The starting design is a nanobody directed at a glutaredoxin from Litoreibacter, and it has no well-defined position on that target. Every structure and binding outcome here comes from computer prediction, not experiment.

Target: MSDEIEEYLDNIFSEHRVVLFMNGAVQSPSDAESMMGRDVIAALKIDFHPVDLSRDPRLLAAVQKRSGWEKVAQLFIDGQFICDSYNLTPALKSKQFDKLLKSKKVPFDEAVADQFRAMNS

Starting design: QVQLQESGGGLVQAGGSLRLSCAASAAASEPLLMGWYRQAPGKERAAAAAANIDGTTYAADSVKGRFTISRDNAKNTVYLQMNSLKPEDTAVYYCAAHFLDEGPSRYWGQGTQVTVSS

This is the structural model for those sequences.
Amino acid sequence: MSDEIEEYLDNIFSEHRVVLFMNGAVQSPSDAESMMGRDVIAALKIDFHPVDLSRDPRLLAAVQKRSGWEKVAQLFIDGQFICDSYNLTPALKSKQFDKLLKSKKVPFDEAVADQFRAMNS
Amino acid sequence: QVQLQESGGGLVQAGGSLRLSCAASAAASEPLLMGWYRQAPGKERAAAAAANIDGTTYAADSVKGRFTISRDNAKNTVYLQMNSLKPEDTAVYYCAAHFLDEGPSRYWGQGTQVTVSS
Repeated sequence: MSDEIEEYLDNIFSEHRVVLFMNGAVQSPSDAESMMGRDVIAALKIDFHPVDLSRDPRLLAAVQKRSGWEKVAQLFIDGQFICDSYNLTPALKSKQFDKLLKSKKVPFDEAVADQFRAMNS
Repeated sequence: QVQLQESGGGLVQAGGSLRLSCAASAAASEPLLMGWYRQAPGKERAAAAAANIDGTTYAADSVKGRFTISRDNAKNTVYLQMNSLKPEDTAVYYCAAHFLDEGPSRYWGQGTQVTVSS
């Protein structure tokens, strides 16, 4: 058991509404999945807090346990797992992500979301 | 309320095959993701395979090449074809559906037992 890892996650969620757990630093993601998650969320102008999972394997395990999901990057809003980076594309295409963000009053750039749908139609 | 109805579990010999199905009913929208999680005795529930609304899929490394997931959006139904089954695939398999409308909700089926004998 790692009480310090769970406490760290609790603090992160208490301080930040939107958290992206990824491999590598936000300026230099370590894999394509983390880069895609970062790029989509940043393009939508969502204010988010990145967390580098490569710093501690206990952190990856703890995040996977909370989400029940294996793949990274993982998006959390208000401490709840939303989806991984691959799910963002279908979520944008279906507008389910737009509806989620609006219902939670998370600001985002709707024009960019519309451009995304037009380019990927 | 959204209900998930699973079928297709059972007992099978190692090397055999099973096909699971799960239909979502009473949903106001199509789920973003439908799939299967499994829980072996004494283990945490973990994702086995899932299909996004656009047809793209995920499978855990432990089942890649053996399990194939497919989805019928018109019926809100997901299917898991399990081939080359191994004793370590023995678990309760839970259908799950993820919706992002009004915040993420993960709905679970009751679970179906899959037992693979040697």

Residues are numbered sequentially along each chain, not by an antibody scheme. Each mutant changes one binder residue and is compared with the parent, the best design so far.

## Mutant 1: Asn52Phe

Would you expect Asn52Phe, in CDR2, to loosen the binder's hold?

Prediction: Yes, it loosens. An aromatic ring replaces a small amide, but neither version settles into a reliable pose, so contacts cannot explain the loss. The starting design remains the parent.

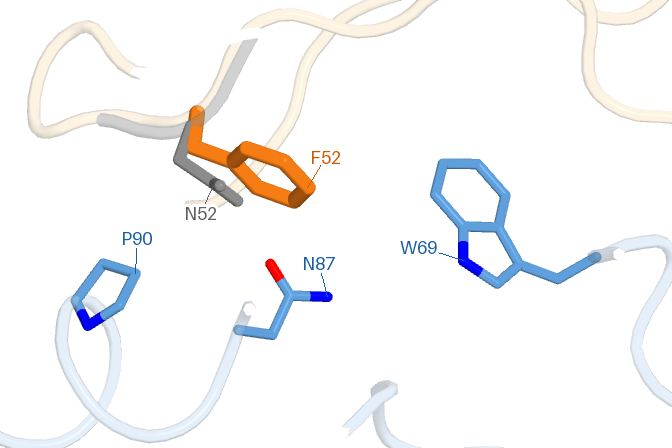
Asn52Phe near target Trp69, Asn87 and Pro90, with the old side chain gray, the new one orange and target residues blue. Throughout, dashed lines are the polar contacts of just the one model drawn; the discussion ignores those that don't recur across predictions.

## Mutant 2: Ile53Ser

Does Ile53Ser, in CDR2, favour binding or disfavour it?

Prediction: Favours it. Where the parent's placement was uncertain, Ser53 now grazes target Pro90. A small polar residue may fit this edge more easily, though so faint a contact explains little. This mutant becomes the parent.

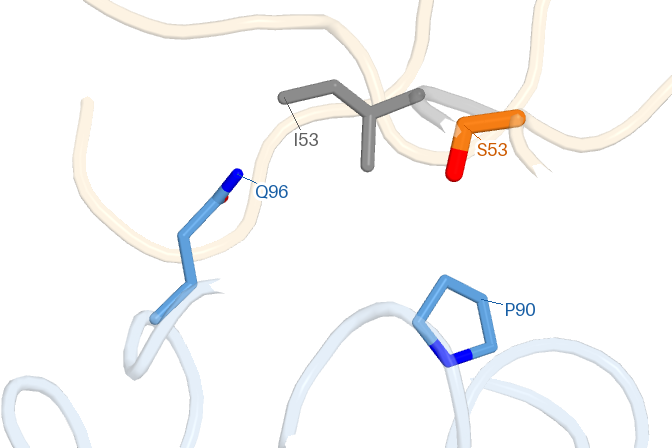
Ile53Ser with target Pro90 and Gln96.

## Mutant 3: His98Tyr

Would His98Tyr, in CDR3, bind more weakly than the parent, or more strongly?

Prediction: More strongly, most likely. Histidine hydrogen-bonds to the backbone of target Ile82. Tyrosine bonds to the backbones of both Phe81 and Ile82 and lies against Ile82. Its longer, hydroxyl-tipped ring seems well matched to this strand, and the change is kept.

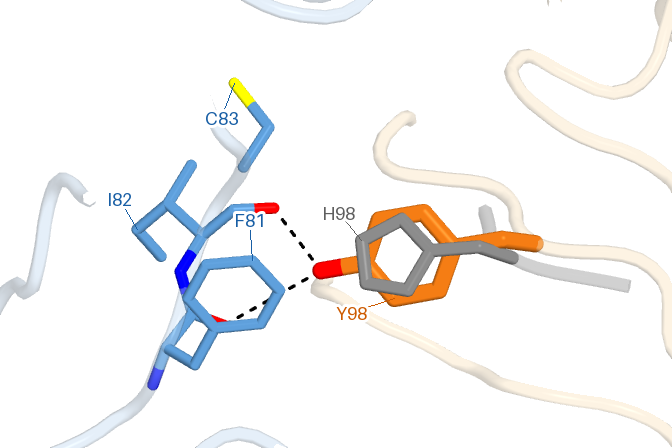
His98Tyr with target Phe81, Ile82 and Cys83.

## Mutant 4: Arg106Leu

What does Arg106Leu, in CDR3, do to target engagement?

Prediction: Probably much weaker engagement. Arginine hydrogen-bonds to the backbone of target Ser67. Leucine's side chain cannot, and the binder's placement becomes uncertain, suggesting that this long polar reach is an anchor. Arg106 stays.

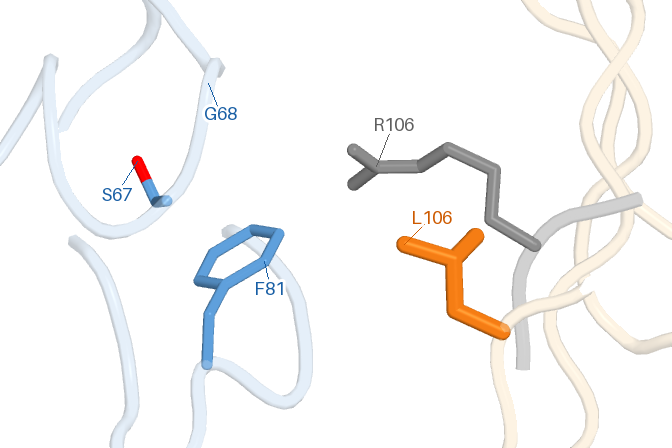
Arg106Leu with target Ser67, Gly68 and Phe81.

## Mutant 5: Thr56Arg

For binding, is Thr56Arg, in CDR2, an improvement or a regression?

Prediction: An improvement. Threonine has no lasting contact, whereas arginine reaches target Tyr86 and rests against it, probably thanks to its length. In CDR3, binder Glu102 also gains contact with target Ser103, including a hydrogen bond from its backbone. Arg56 is carried forward.

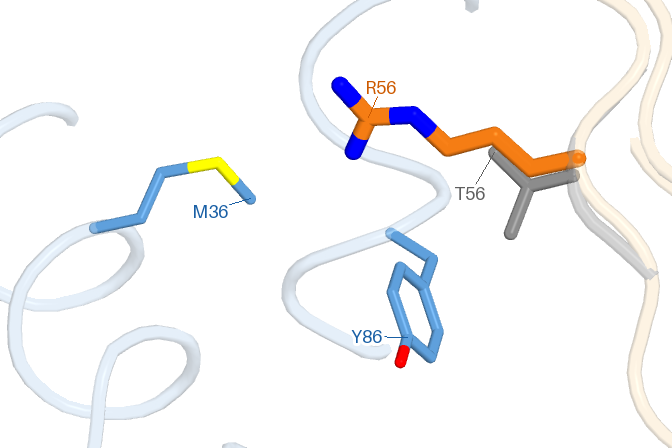
Thr56Arg with target Met36 and Tyr86.

## Mutant 6: Leu32Pro

In the model, does Leu32Pro, in CDR1, tighten or loosen the complex?

Prediction: It loosens it greatly. Leucine sits against target Asn87 and Ala91. Proline keeps no stable contact, and the binder adopts a different pose. Its shorter reach and constrained backbone could both be responsible. Leu32 stays.

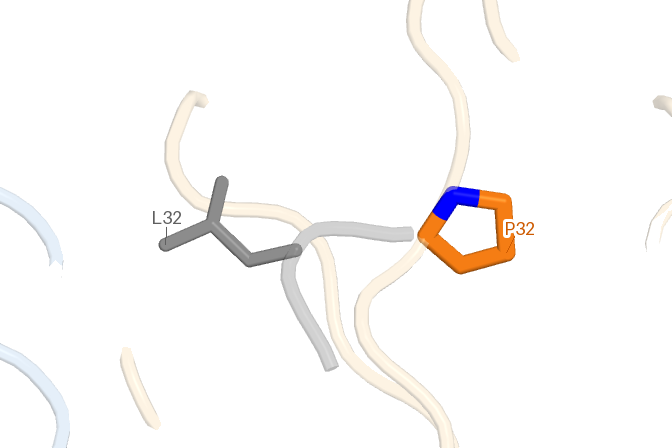
Leu32Pro, with the old binder laid onto the new pose and no target residue close enough to draw.

## Mutant 7: Asp101Tyr

Would you expect Asp101Tyr, in CDR3, to loosen the binder's hold?

Prediction: Yes, it loosens. Aspartate shares a backbone-to-backbone hydrogen bond with target Leu100. Tyrosine instead bonds through its backbone to target Gln96 and leans on Lys99, while binder Glu102 loses target Ser103. The ring may displace the loop. Asp101 stays.

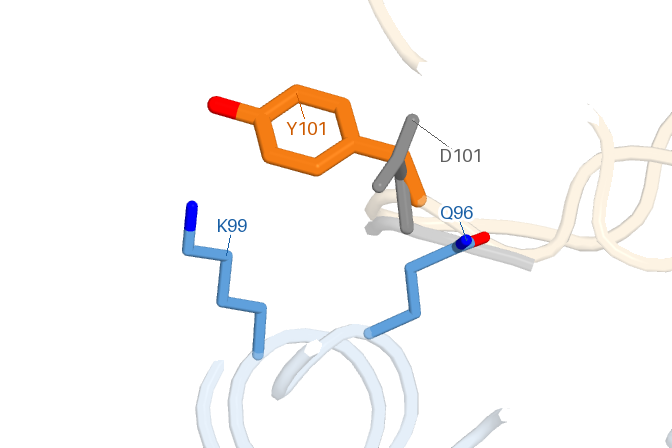
Asp101Tyr with target Gln96 and Lys99.

## Mutant 8: Leu100Tyr

Does Leu100Tyr, in CDR3, favour binding or disfavour it?

Prediction: Strongly disfavours it. The binder's leucine nestles among target Ile82, Gln96, Phe97 and Leu100, and its backbone hydrogen-bonds to Gln96. With tyrosine, no reliable pose remains. This mostly hydrophobic pocket may reject the ring, the hydroxyl or both. The parent stands.

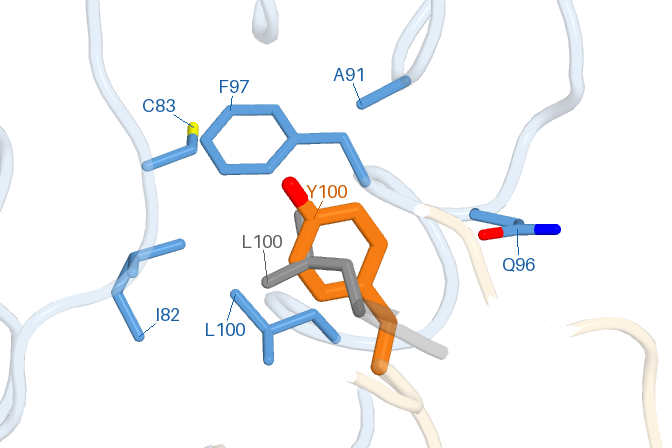
Binder Leu100Tyr with target Ile82, Cys83, Ala91, Gln96, Phe97 and Leu100.

## Mutant 9: Leu100Phe

Would Leu100Phe bind more weakly than the parent, or more strongly?

Prediction: Far more weakly, most likely. Leucine's seat in the pocket again gives way to an uncertain pose. Phenylalanine has no hydroxyl, so the bulk and flat shape of a ring are the likelier problem in both mutants. The leucine stays.

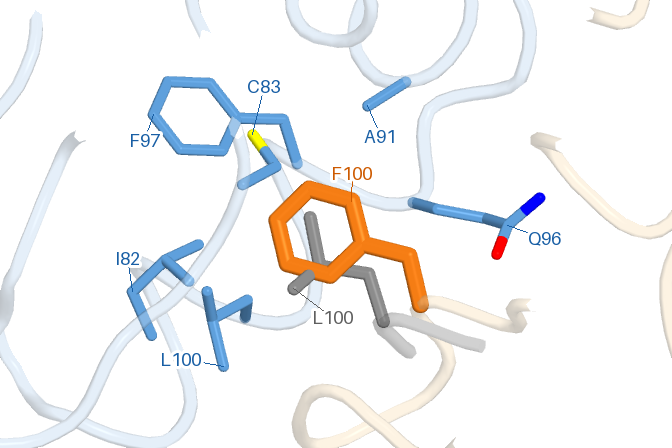
Binder Leu100Phe with target Ile82, Cys83, Ala91, Gln96, Phe97 and Leu100.

## Mutant 10: Phe99Gln

What does Phe99Gln, in CDR3, do to target engagement?

Prediction: Probably stronger engagement. Both residues only brush target Gln96, so the benefit seems indirect, perhaps a small resettling of the loops. Binder Ser29 now meets target Gln96 and binder Asp54 forms a salt bridge with target Lys93, although binder Leu32 leaves target Asn87. The change is kept.

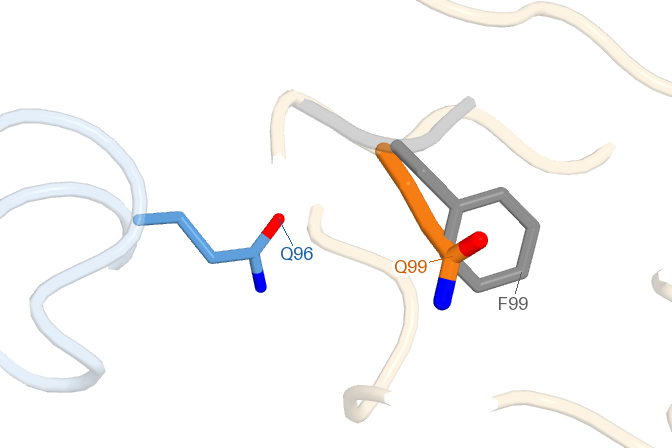
Phe99Gln with target Gln96.

## Mutant 11: Gly103Glu

For binding, is Gly103Glu, in CDR3, an improvement or a regression?

Prediction: An improvement. Glycine only skims target Leu100. Glutamate hydrogen-bonds to target Gln80 and forms a salt bridge with Lys104, while binder Asp101 gains a salt bridge with target Lys99. Acidic side chains appear to complement this lysine-bearing helix. This mutant becomes the parent.

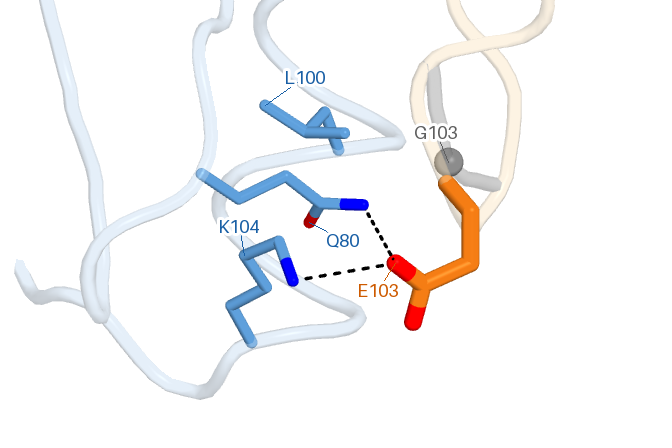
Gly103Glu with target Gln80, Leu100 and Lys104.

## Mutant 12: Pro104Phe

In the model, does Pro104Phe, in CDR3, tighten or loosen the complex?

Prediction: It loosens it greatly. Proline rests on target Gln80 and Ile82. Phenylalanine adds target Phe81, and binder Asp101 regains its backbone bond with target Leu100. However, binder Tyr98 loses Phe81, and the salt bridge from binder Asp54 to target Lys93 breaks. The ring may crowd Tyr98, or the loop may need proline's stiffness. Pro104 stays.

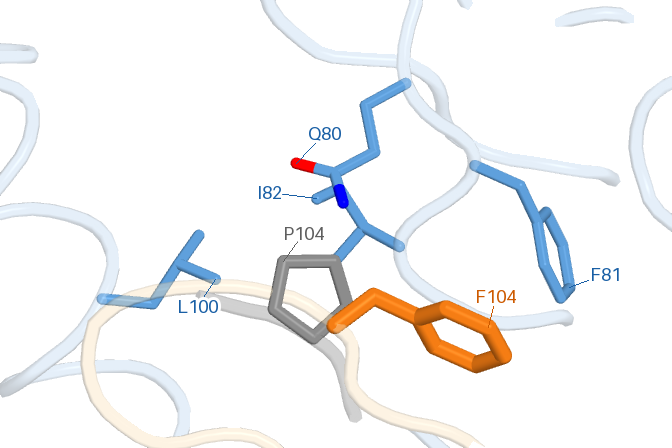
Pro104Phe with target Gln80, Phe81, Ile82 and Leu100.

## Mutant 13: Asn52Gln

Would you expect Asn52Gln, in CDR2, to loosen the binder's hold?

Prediction: Yes, it loosens. Glutamine keeps asparagine's hydrogen bond to target Asn87 and adds close contact with Tyr86 and Asn87. But binder Asp54 loses target Pro90 and Lys93, and binder Tyr58 loses its bond to target Glu70. Since phenylalanine also fared worse, space here may be limited. Asn52 stays.

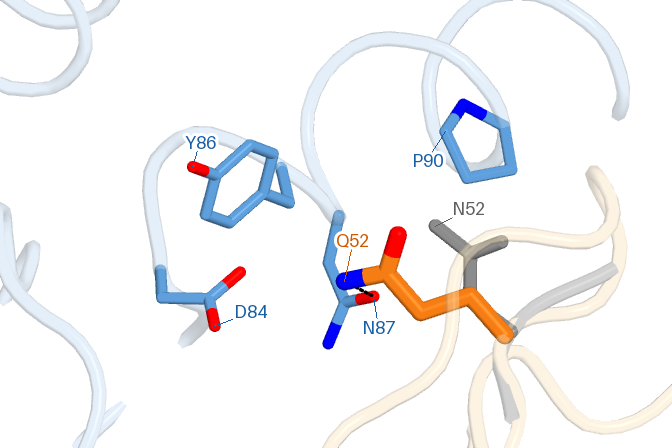
Asn52Gln with target Asp84, Tyr86, Asn87 and Pro90.

## Mutant 14: Leu32Ile

Does Leu32Ile, in CDR1, favour binding or disfavour it?

Prediction: Neither, it seems. Isoleucine keeps leucine's contacts with target Pro90 and Ala91 but misses Gln96. Binder Asn52 gains target Pro90, binder Tyr58 loses its bond to target Glu70, and binder Asp101 trades target Lys99 for a backbone bond with target Leu100. Unlike proline, a similar branched residue appears to serve. The parent stands.

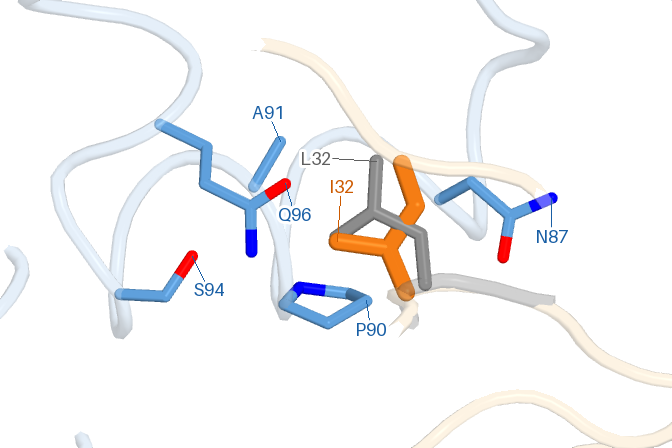
Leu32Ile with target Asn87, Pro90, Ala91, Ser94 and Gln96.

## Mutant 15: Ser29Ala

Would Ser29Ala, in CDR1, bind more weakly than the parent, or more strongly?

Prediction: Probably neither; roughly equal. Serine lies against target Gln96, while alanine just brushes it, suggesting that the hydroxyl contributes little. Ser29 stays.

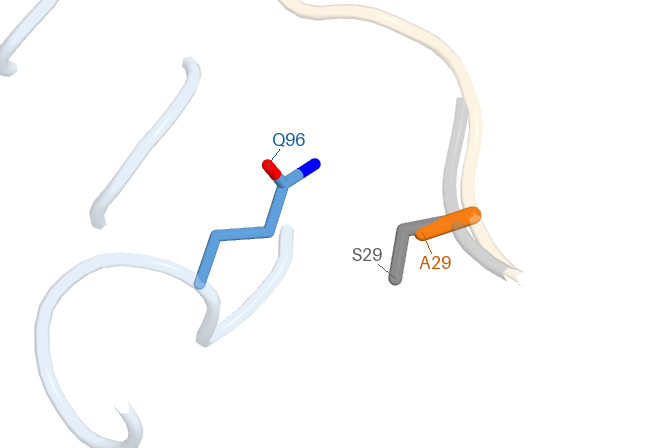
Ser29Ala with target Gln96.

## Mutant 16: Asp101Val

What does Asp101Val, in CDR3, do to target engagement?

Prediction: Probably weaker engagement. Valine gives up aspartate's salt bridge with target Lys99 and touches Gln96 instead. Binder Leu100 loses target Phe97, and binder Glu103 loses its bond to target Gln80. As with tyrosine, the disturbance seems to spread along the loop. Asp101 stays.

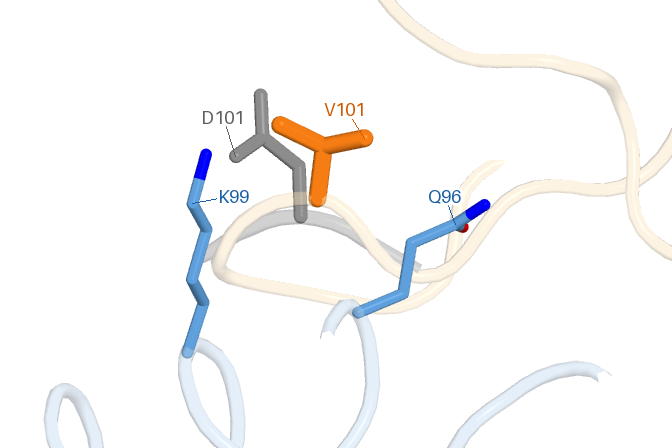
Asp101Val with target Gln96 and Lys99.

## Mutant 17: Arg56Leu

For binding, is Arg56Leu, in CDR2, an improvement or a regression?

Prediction: Neither; it performs on par. Leucine lies against target Tyr86 as arginine does, though binder Tyr58 loses its bond to target Glu70. Reaching the Tyr86 ring seems to matter more than charge. Arg56 stays.

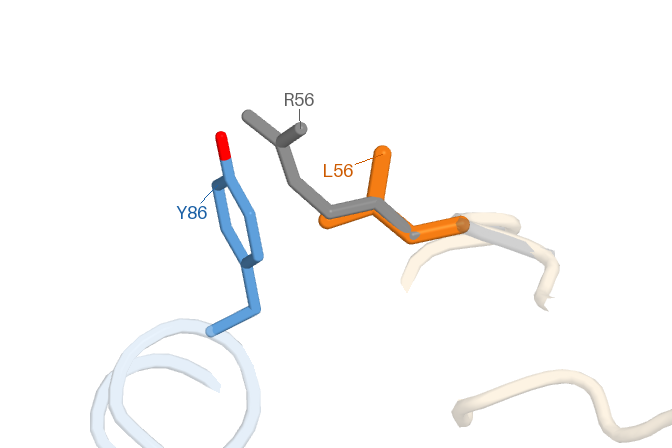
Arg56Leu with target Tyr86.

## Mutant 18: Asp101Leu

In the model, does Asp101Leu, in CDR3, tighten or loosen the complex?

Prediction: It loosens it greatly. Leucine touches target Gln96, Lys99 and Leu100 but forms no salt bridge. Binder Glu102 loses target Ser103, and binder Glu103 loses its bond to target Gln80. The bridge is probably only part of the story, since Leu32Ile sheds it at no clear cost. Every replacement for Asp101 is more hydrophobic and unsettles its neighbours, so aspartate stays.

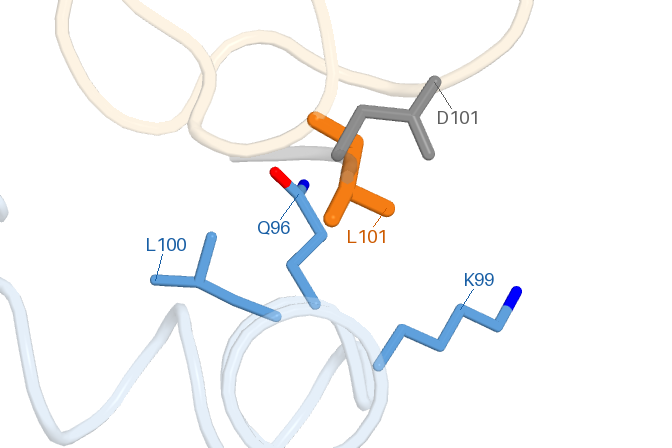
Asp101Leu with target Gln96, Lys99 and Leu100.

## Mutant 19: Pro104Tyr

Would you expect Pro104Tyr, in CDR3, to loosen the binder's hold?

Prediction: Yes, it loosens greatly. Proline's contacts with target Gln80 and Ile82 vanish, and tyrosine finds no lasting partner. Binder Asp101 loses target Lys99, and binder Glu102 loses its bond to target Ser103. Both aromatic replacements suggest that the loop needs compact, rigid proline. The parent stands.

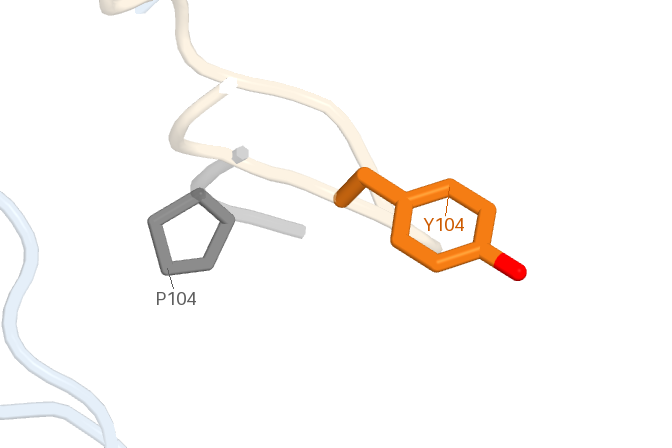
Pro104Tyr, with the old binder laid onto the new pose and no target residue close enough to draw.

## What this target wants

The best design is mutant 11, carrying Ile53Ser/Thr56Arg/His98Tyr/Phe99Gln/Gly103Glu. It has a well-defined modelled interface and is predicted to bind far better than the start.

Final design: QVQLQESGGGLVQAGGSLRLSCAASAAASEPLLMGWYRQAPGKERAAAAAANSDGRTYAADSVKGRFTISRDNAKNTVYLQMNSLKPEDTAVYYCAAYQLDEEPSRYWGQGTQVTVSS

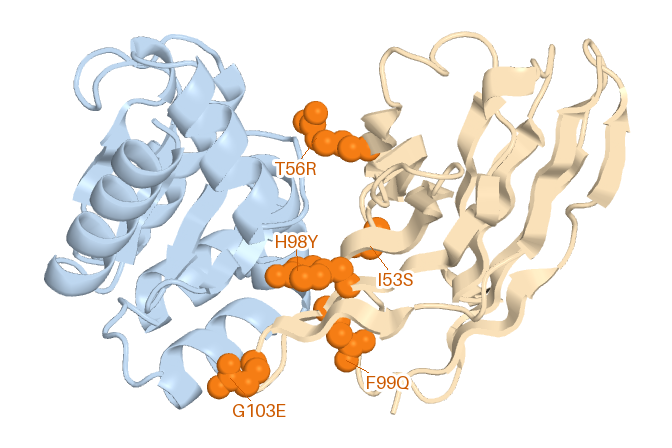
The whole final complex, with the target pale blue, the binder pale orange and side chains that differ from the start as orange spheres.

In CDR3, the predictions favour leucine at binder position 100, against target Ile82 and Phe97, with Tyr98 and Pro104 along the target's Gln80 to Ile82 strand. They also favour polar partners around that core: binder Asp101 for target Lys99, binder Glu103 for target Gln80 and Lys104, and binder Arg106 for the backbone of target Ser67.

Elsewhere, they favour leucine or isoleucine at binder position 32, against target Pro90 and Ala91, asparagine at 52 for target Asn87, and arginine or leucine at 56 for target Tyr86. At the barely contacting positions 53 and 99, serine and glutamine do better than the original hydrophobic residues. Binder Leu33, Ala47, Ala50 and Tyr58 surround target Trp69, and binder Asp54 pairs with target Lys93, but no mutant tests those positions directly.

The predictions argue against aromatic rings at binder positions 100 and 104, proline at 32, larger residues at 52, and hydrophobic replacements for Asp101 or Arg106. They give little reward for extra contact at one position when it costs other residues their hydrogen bonds and salt bridges.